Side-chain changes in a nanobody directed at 2,3-dihydro-2,3-dihydroxybenzoate dehydrogenase

The target is 2,3-dihydro-2,3-dihydroxybenzoate dehydrogenase from Burkholderiales: MSLSTFEGKSVLVVGGGTRDGIGFATAQMLAEQGARIALADLDGERVRELVADLPGGERHSAHALDVTDEAAIAHVVEAVVQNHGALDGLVVAAGLYSPESFTTTSRATWDRMFAVNATGAFLVSQTVAKHMLERGRGRIVLVASIGARQPQLTAAAYGASKAAVIQLGRYMALELARKNITVNIVCPGSTATSMMGTDPVRHEIAINGNLAQWRLGIPLGRMAQAADQAAAITFLLGETGRHITGQVVTVDGGQSFL

The starting binder is a nanobody, numbered sequentially along its chain: QLQLQESGPGLVKPSETLSLTCTVSGGSVSTVGFSWGWIRQPPGKGLEWIGHINDDGKTYYEPSLENRVTISVDTSKNQFSLKLSSVTAADTAVYYCARIDYAFESLHRGQGTLVTVSS

Here is the predicted structure of the unmutated complex.
């Protein structure tokens, strides 16, 4: 059986506007396997540049999207369905983080973290799921974080918002299963960017951890690359994932064991 | 909004001590969960780790520099500092101070300051 499992499939990737990010790496891997990609991010100009670099570039589309803007979400999903003919997969990789001490995190920071990470994931997923329900098929992957389940200093608002994403995905999986729609969650650990992945200081921080601050390192002795996360997401989106739903898959090199 | 600003002499004579201060605004050097460090970039080379000080006051230094480096914190001024003794021309570099965050493996760097070691 061919391993080119995305021929004729249309996938929306939200949060794909960073070249070394998980969203773009996933879009690239899917496109290499024949998928038609709709790439969405807050930075519309960046996303247009990145789409041009995808394999099979003319078949793909770029969209500016603020995940907190319900009208914009509706317009983008409608445009993708019209231009691509269908929407078979969704990857929600958009996220916001801000290192903040718990005692100094403002209400505004807390609300913003939830608005983007949790509410944004809900709004995008709900809109796409309505389309998938009409078709009776779909594959959804939400990107959370090991921070959703492994507490770390400075990450309380972020971790709480990503824990909400995990539970959202599990409830969606249960409710959508009868319509042949799978929903899974990927929890990345420390993941290198191309610019930051070669910085020796960042590698030391991630790999060795800091026991004085209760931060564990990475047993595999290296940071994940964005492609490592993309491989797990692609596996869940394809025929290989057809019997997997409601699962939380951690890709962290042994950082959390959760 | 967190800002880090390096300050100190841009020219240091060989065998003297290079001394830089980083002033922190929009945050506190005492905040639990952050570390404060110094990085440099010699001309034509990549970034080099110098060392850092944790929120509990413990310091960690690059082994090759360990005997010449001191990093300290002044909580009353919300500053941290670098002293590098016995400098040579090899210590000419752009020096950056940084806040280190372990949860997101990120560095928030200042704009950098060039220090030239020359007679």
């Amino acid at each position: 059986m061919s391993l080119s499992t995305f021929e004729g499939k249309s996938v929306l990737v939200v949060g794909g506007g960073t070249r070394d990010g998980i969203g773009f790496a996933t879009a690239q891997m899917l496109a290499e396997q024949g998928a038609r990609i709709a790439l969405a991010d807050l930075d519309g100009e960046r996303v247009r540049e990145l789409v041009a670099d995808l394999p099979g570039g003319e078949r793909h589309s770029a969209h500016a999207l603020d995940v907190t803007d319900e009208a914009a979400i509706a317009h983008v999903v409608e445009a993708v369905v019209q231009n691509h003919g269908a929407l078979d997969g969704l990857v929600v990789a958009a996220g916001l983080y801000s290192p903040e001490s718990f005692t100094t995190t403002s209400r505004a920071t807390w609300d913003r973290m939830f608005a983007v990470n949790a509410t944004g994931a809900f709004l995008v997923s709900q809109t796409v799921a309505k389309h998938m329900l009409e078709r009776g098929r779909g594959r959804i992957v939400l990107v959370a974080s090991i921070g959703a389940r492994q507490p770390q200093l400075t990450a309380a608002a972020y971790g709480a918002s990503k824990a909400a994403v995990i539970q959202l995905g599990r409830y969606m999986a249960l409710e959508l299963a009868r319509k042949n729609i799978t929903v899974n969650i990927v929890c990345p650990g420390s993941t290198a960017t191309s610019m930051m992945g070669t910085d020796p200081v960042r590698h030391e921080i991630a790999i060795n951890g800091n026991l004085a601050q209760w931060r564990l390192g990475i047993p595999l002795g290296r940071m994940a690359q964005a492609a490592d996360q993309a491989a797990a997401i692609t596996f869940l989106l394809g025929e290989t994932g057809r019997h997997i739903t409601g699962q939380v898959v951690t890709v962290d090199g042994g950082q959390s064991f959760l | 909004q967190l800002q880090l600003q390096e300050s100190g002499p841009g020219l240091v004579k060989p065998s003297e001590t290079l001394s830089l201060t980083c002033t922190v605004s929009g945050g506190s050097v005492s905040t639990v969960g952050f570390s404060w460090g110094w990085i440099r970039q010699p001309p034509g080379k990549g970034l080099e780790w110098i060392g850092h000080i944790n929120d509990d006051g413990k310091t960690y230094y690059e082994p090759s520099l360990e005997n010449r480096v001191t990093i300290s914190v002044d909580t009353s001024k919300n500053q941290f500092s670098l002293k590098l003794s016995s400098v040579t021309a090899a210590d000419t570099a752009v020096y950056y101070c940084a806040r280190i965050d372990y949860a997101f493996e990120s560095l928030h760097r200042g704009q950098g300051t060039l220090v030239t070691v020359s007679s």

All structures and outcomes described here come from prediction rather than measurement, and real binding may differ.

The first candidate changes D to F at position 101, in the binder's CDR3 loop, where aspartate rests against target P99 and hydrogen bonds to T154. It is predicted to bind far more weakly. No reliable bound arrangement emerges, so a poor fit of the bulky ring can only be inferred.

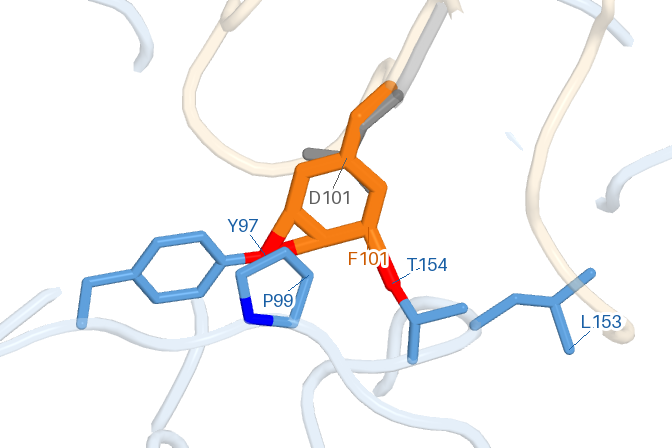
D to F at position 101 near target P99 and T154, with the old side chain gray, the new one orange and target residues blue. Each close-up shows one of several predicted models, with close polar atoms joined by dashes; the text goes by what most predictions agree on, which may be fewer bonds.

Changing F to Y at position 104 adds a hydroxyl to a CDR3 ring that lies against target Y97, P99, A155 and Y158. Predicted affinity is much lower, and the binder cannot be placed with confidence. The site may lack room for a longer ring bearing a polar tip.

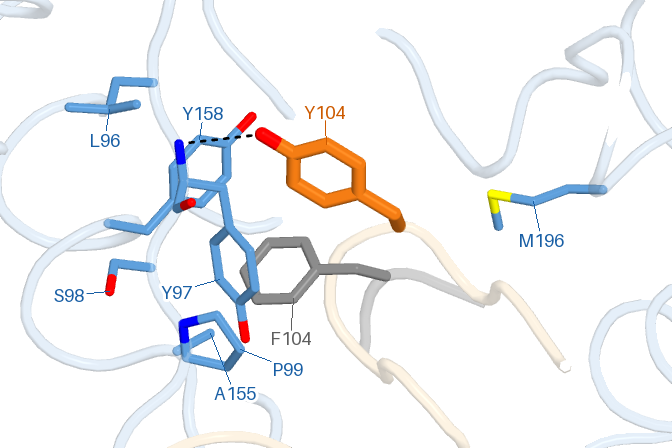
F to Y at position 104, with target Y97, P99, A155 and Y158.

In CDR2, D to L at position 55 replaces a residue that only grazes target Q213. The change is predicted to be neutral. Leucine finds no lasting partner, which suggests a peripheral position.

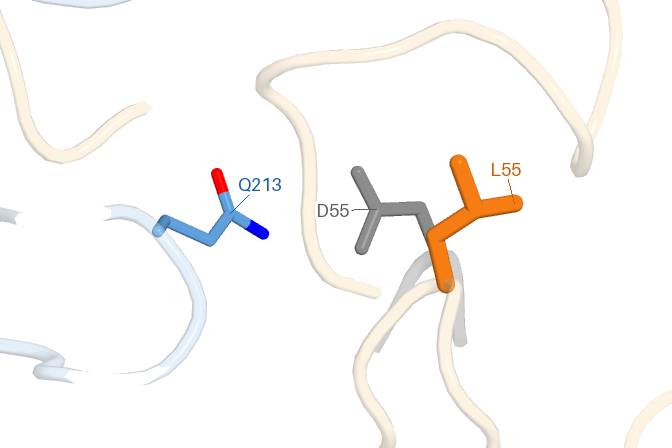
D to L at position 55, beside target Q213.

The change of F to S at position 104 removes the ring that meets target Y97, P99, A155 and Y158. Predicted affinity is about the same, and the parent sequence keeps phenylalanine. Serine touches only target Y97, so the contacts do not explain this tolerance.

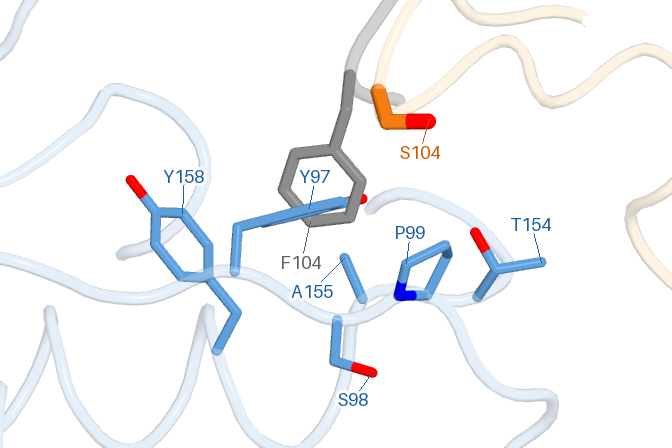
F to S at position 104, with target Y97, P99, A155 and Y158.

The next candidate carries E to D at position 105 in CDR3. Glutamate forms a salt bridge with target R215, hydrogen bonds to S190, has a backbone hydrogen bond with R202, and lies against S190, R202 and A206. The candidate is predicted to bind more tightly and becomes the parent sequence. Aspartate keeps these polar links but packs against target A206 alone. Its shorter, less flexible side chain may deliver the same charge with less crowding.

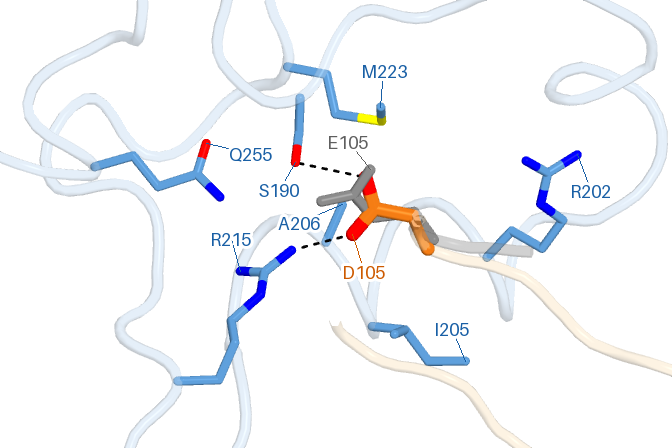
E to D at position 105, with target S190, R202, A206 and R215.

Changing D to S at position 101 removes the charge beside target P99 and T154. The candidate comes out level in the prediction and is not carried forward. Serine preserves both the packing and the hydrogen bond, so the charge appears dispensable. Elsewhere, binder E62 approaches the similarly charged target E204.

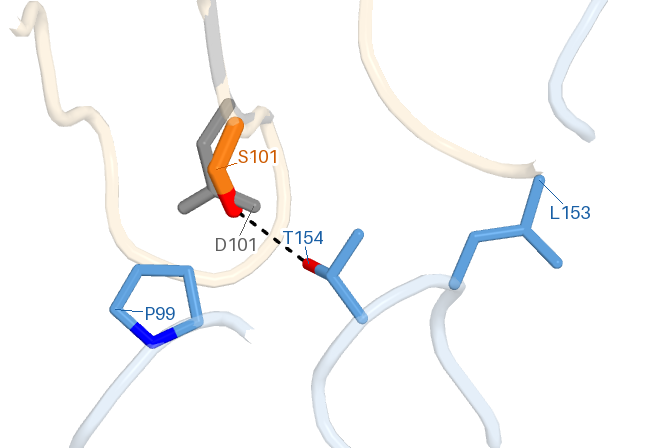
D to S at position 101, with target P99, L153 and T154.

Two CDR3 changes come together, Y to R at position 102 and A to L at position 103. Tyrosine contacts target I205, G209, N210 and R215, with a backbone hydrogen bond to the last, while alanine sits against target Q152. The pair is predicted to destabilize the complex greatly, and no dependable binding geometry is found. Arginine could be repelled by target R215, or leucine could be too large, but their effects cannot be separated.

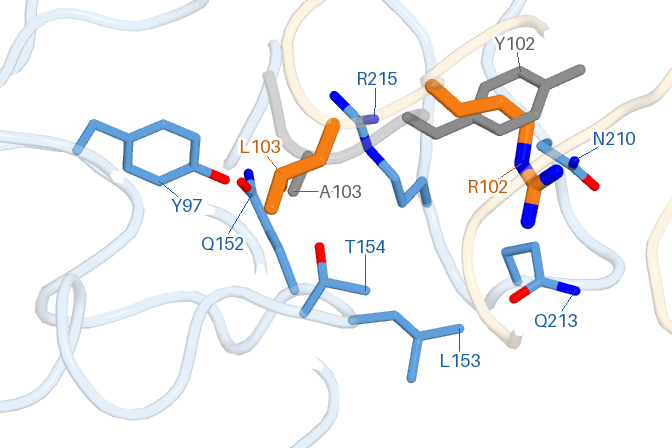
Y to R at position 102 and A to L at position 103, with target Q152, N210, Q213 and R215.

Another candidate combines Y to E at position 60 in CDR2 with L to Y at position 107 in CDR3. The old tyrosine just brushes target A212, and the leucine lies against target V201, R202 and I205. This candidate comes out ahead in the prediction, and both changes enter the parent sequence. Binder E60 only skims target G209 and N210, whereas Y107 hydrogen bonds to target D199 and packs against D199, V201 and R202. Binder S35 also gains a hydrogen bond to target N210, binder N54 meets target Q213, and binder E62 nears target E204. The contacts point toward the new tyrosine as the larger contributor, though this pairing alone cannot establish that.

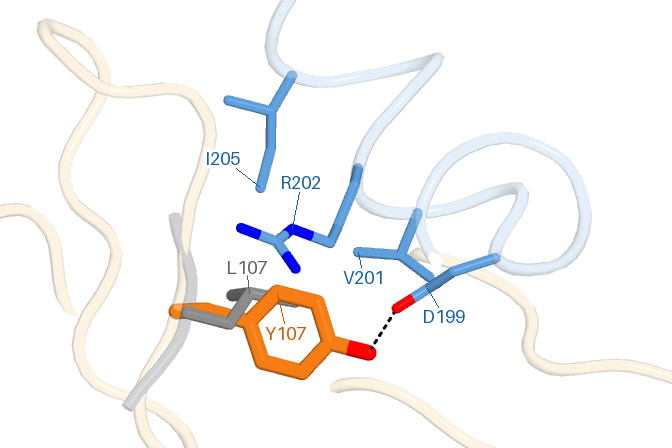
L to Y at position 107, with target D199, V201, R202 and I205.

The change of D to Y at position 55 replaces an aspartate that now hydrogen bonds to target Q213. It is predicted to be neutral and is not retained. The ring rests on target L153 and Q213, while binder G33 loses its backbone hydrogen bond with Q213, so gain and loss may cancel.

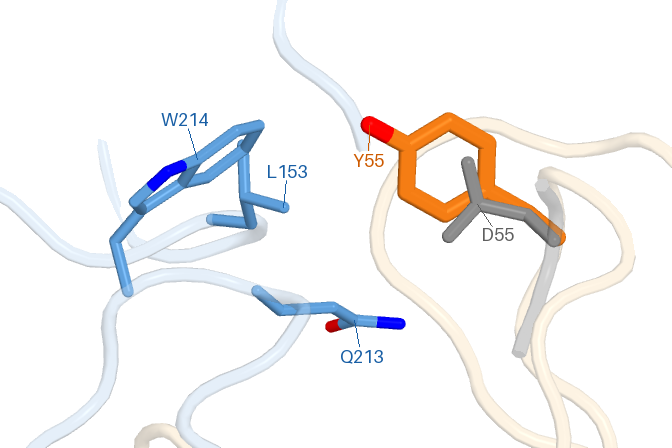
D to Y at position 55, with target L153, Q213 and W214.

With F to V at position 104, a short, branched side chain replaces the ring against target Y97, P99, A155 and Y158. Predicted affinity is lower. Valine reaches only target Y97, and binder N54 loses its packing with target Q213. Lost bulk is an incomplete explanation, since serine is tolerated in the starting sequence; valine's branching or the different parent sequence may matter.

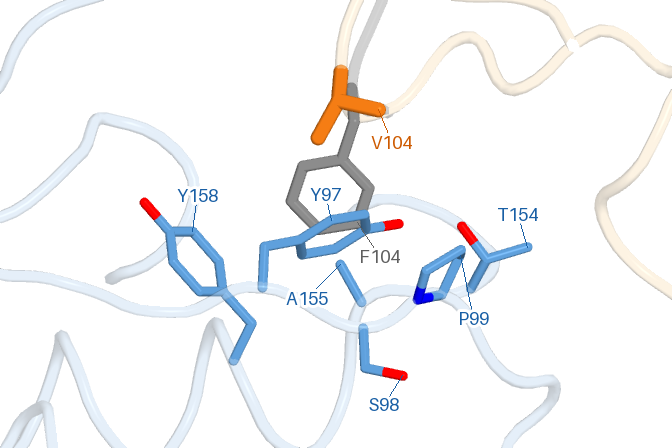
F to V at position 104, with target Y97, P99, A155 and Y158.

Changing Y to A at position 107 removes the ring that covers target D199, V201 and R202 and hydrogen bonds to D199. The candidate falls far behind in the prediction. Alanine scarcely reaches target V201, which supports a substantial role for the tyrosine's contacts.

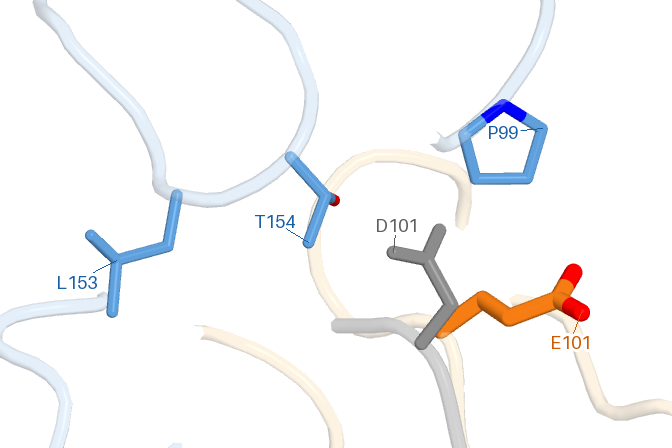
D to E at position 101, with target P99, L153 and T154.



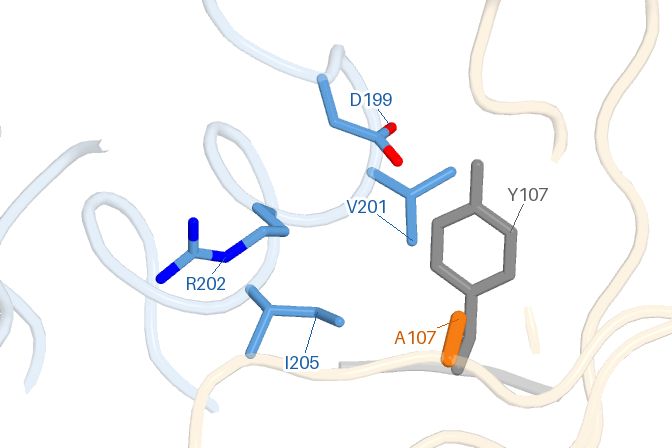
Y to A at position 107, with target D199, V201 and R202.

Immediately before that alanine candidate in the series comes D to E at position 101, which lengthens the acid that touches target P99 and hydrogen bonds to T154. Predicted affinity is essentially unchanged, and aspartate stays. Glutamate keeps the P99 contact but drops the hydrogen bond, suggesting that this bond is not essential. Binder D105 gains packing with target S190, while binder W49 leaves target V201.

The change of A to K at position 103 puts a long, charged side chain where a methyl group meets target Q152. It is predicted to be strongly deleterious. Lysine touches target Q152 and A155, but binder W49 and N54 lose their packing with target V201 and Q213, respectively. Accommodating it may shift the whole binder.

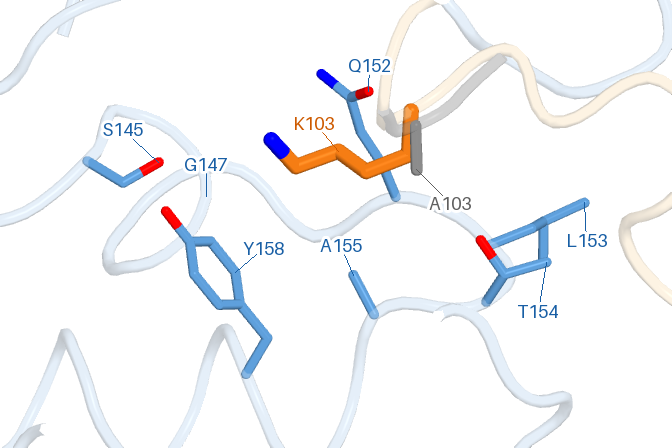
A to K at position 103, with target Q152, A155 and Y158.

In CDR1, S to R at position 35 replaces a small residue that hydrogen bonds to target N210 and Q213. The candidate is predicted to bind much more weakly. Arginine bonds to and lies against Q213 alone, and its neighbors rearrange. Binder D101 trades its hydrogen bond with target T154 for one with Y97, binder Y102 leaves target I205 and touches Q152, and binder G33 loses its backbone bond with target Q213. The long side chain probably crowds this part of the interface.

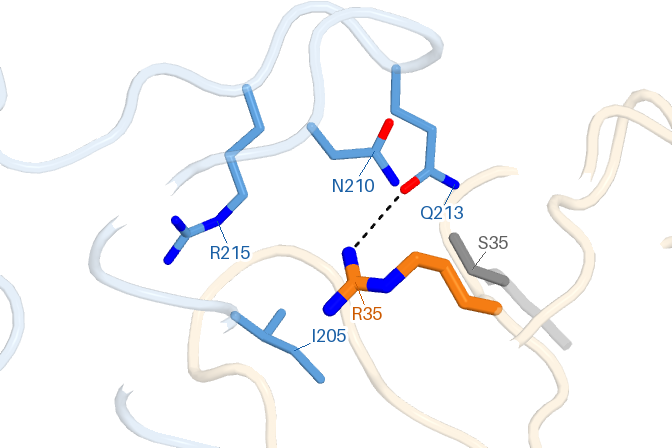
S to R at position 35, with target I205, N210, Q213 and R215.

The next candidate joins F to A at position 104 with D to E at position 105. The ring contacts target Y97, P99, A155 and Y158, and the aspartate engages target S190, R202, A206 and R215. Predicted affinity is far lower. Alanine retains only target Y97, while glutamate keeps the acid's partners. Both changes may contribute, since glutamate trails aspartate in the earlier comparison and alanine is not examined alone.

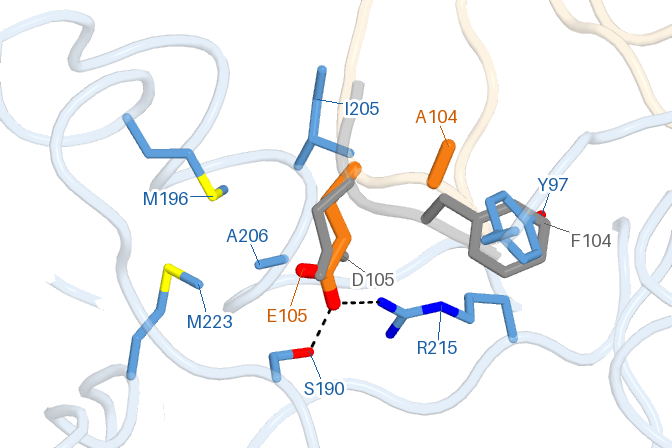
F to A at position 104 and D to E at position 105, with target Y97, S190, A206 and R215.

In CDR2, H to D at position 52 alters a residue in only faint contact with target N210. The change is predicted to stabilize the complex and joins the parent sequence. Aspartate hydrogen bonds to N210, as does binder Y102, while binder S35 and N54 give up their bonds to it. Binder N54 also leaves target Q213 and bonds to the backbone of target A212. The short carboxylate may suit the asparagine amide and support a more favorable network around it.

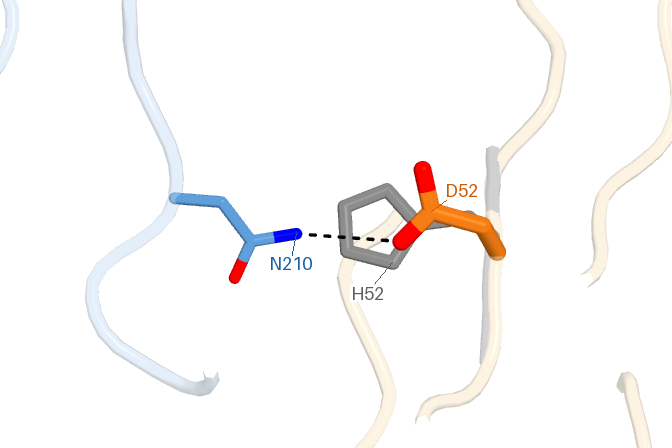
H to D at position 52, beside target N210.

Changing Y to H at position 107 shrinks the ring that bonds to target D199 and lies across D199, V201 and R202. The candidate comes out behind in the prediction. Histidine keeps the hydrogen bond but packs only against target V201, implying that the breadth of the ring matters beyond that bond.

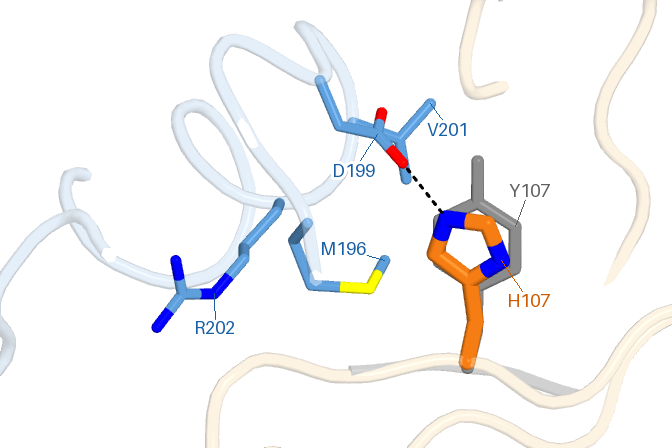
Y to H at position 107, with target D199, V201 and R202.

The best design overall carries H to D at position 52, Y to E at position 60, E to D at position 105 and L to Y at position 107. Its interface is modelled with confidence, and it is predicted to bind far more tightly than the starting binder. Its sequence is: QLQLQESGPGLVKPSETLSLTCTVSGGSVSTVGFSWGWIRQPPGKGLEWIGDINDDGKTEYEPSLENRVTISVDTSKNQFSLKLSSVTAADTAVYYCARIDYAFDSYHRGQGTLVTVSS

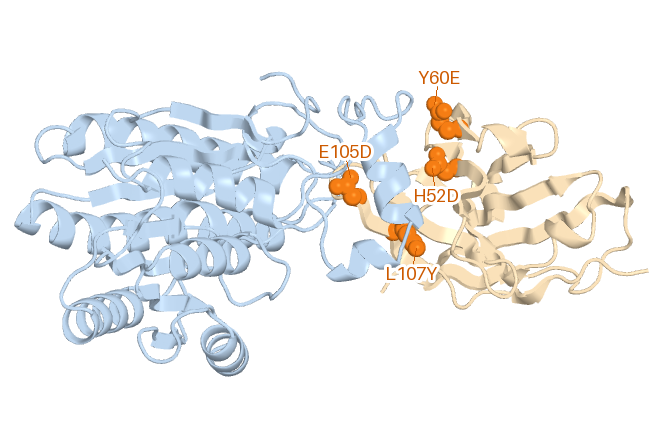
The final complex, with the target pale blue, the binder pale orange and side chains that differ from the start as orange spheres.

Against this target, the predictions favor an interface carried mainly by CDR3. They prefer a short acid at binder position 105, facing target S190 and R215, and tyrosine at position 107, spanning target D199, V201 and R202. Around target N210 and Q213, they favor aspartate at binder position 52 and a small polar residue at 35, alongside the retained tyrosine at 102. Position 103 does best left as alanine. Phenylalanine gives the broadest contact at 104, although serine is tolerated in the starting sequence. Position 101 accepts aspartate, serine or glutamate, position 55 is permissive, and the contribution of position 60 is unresolved.

The predictions disfavor long, positively charged side chains at binder positions 35 and 103, phenylalanine at 101, tyrosine or valine at 104, and alanine or histidine at 107. They also argue against pairing arginine at 102 with leucine at 103, or alanine at 104 with glutamate at 105.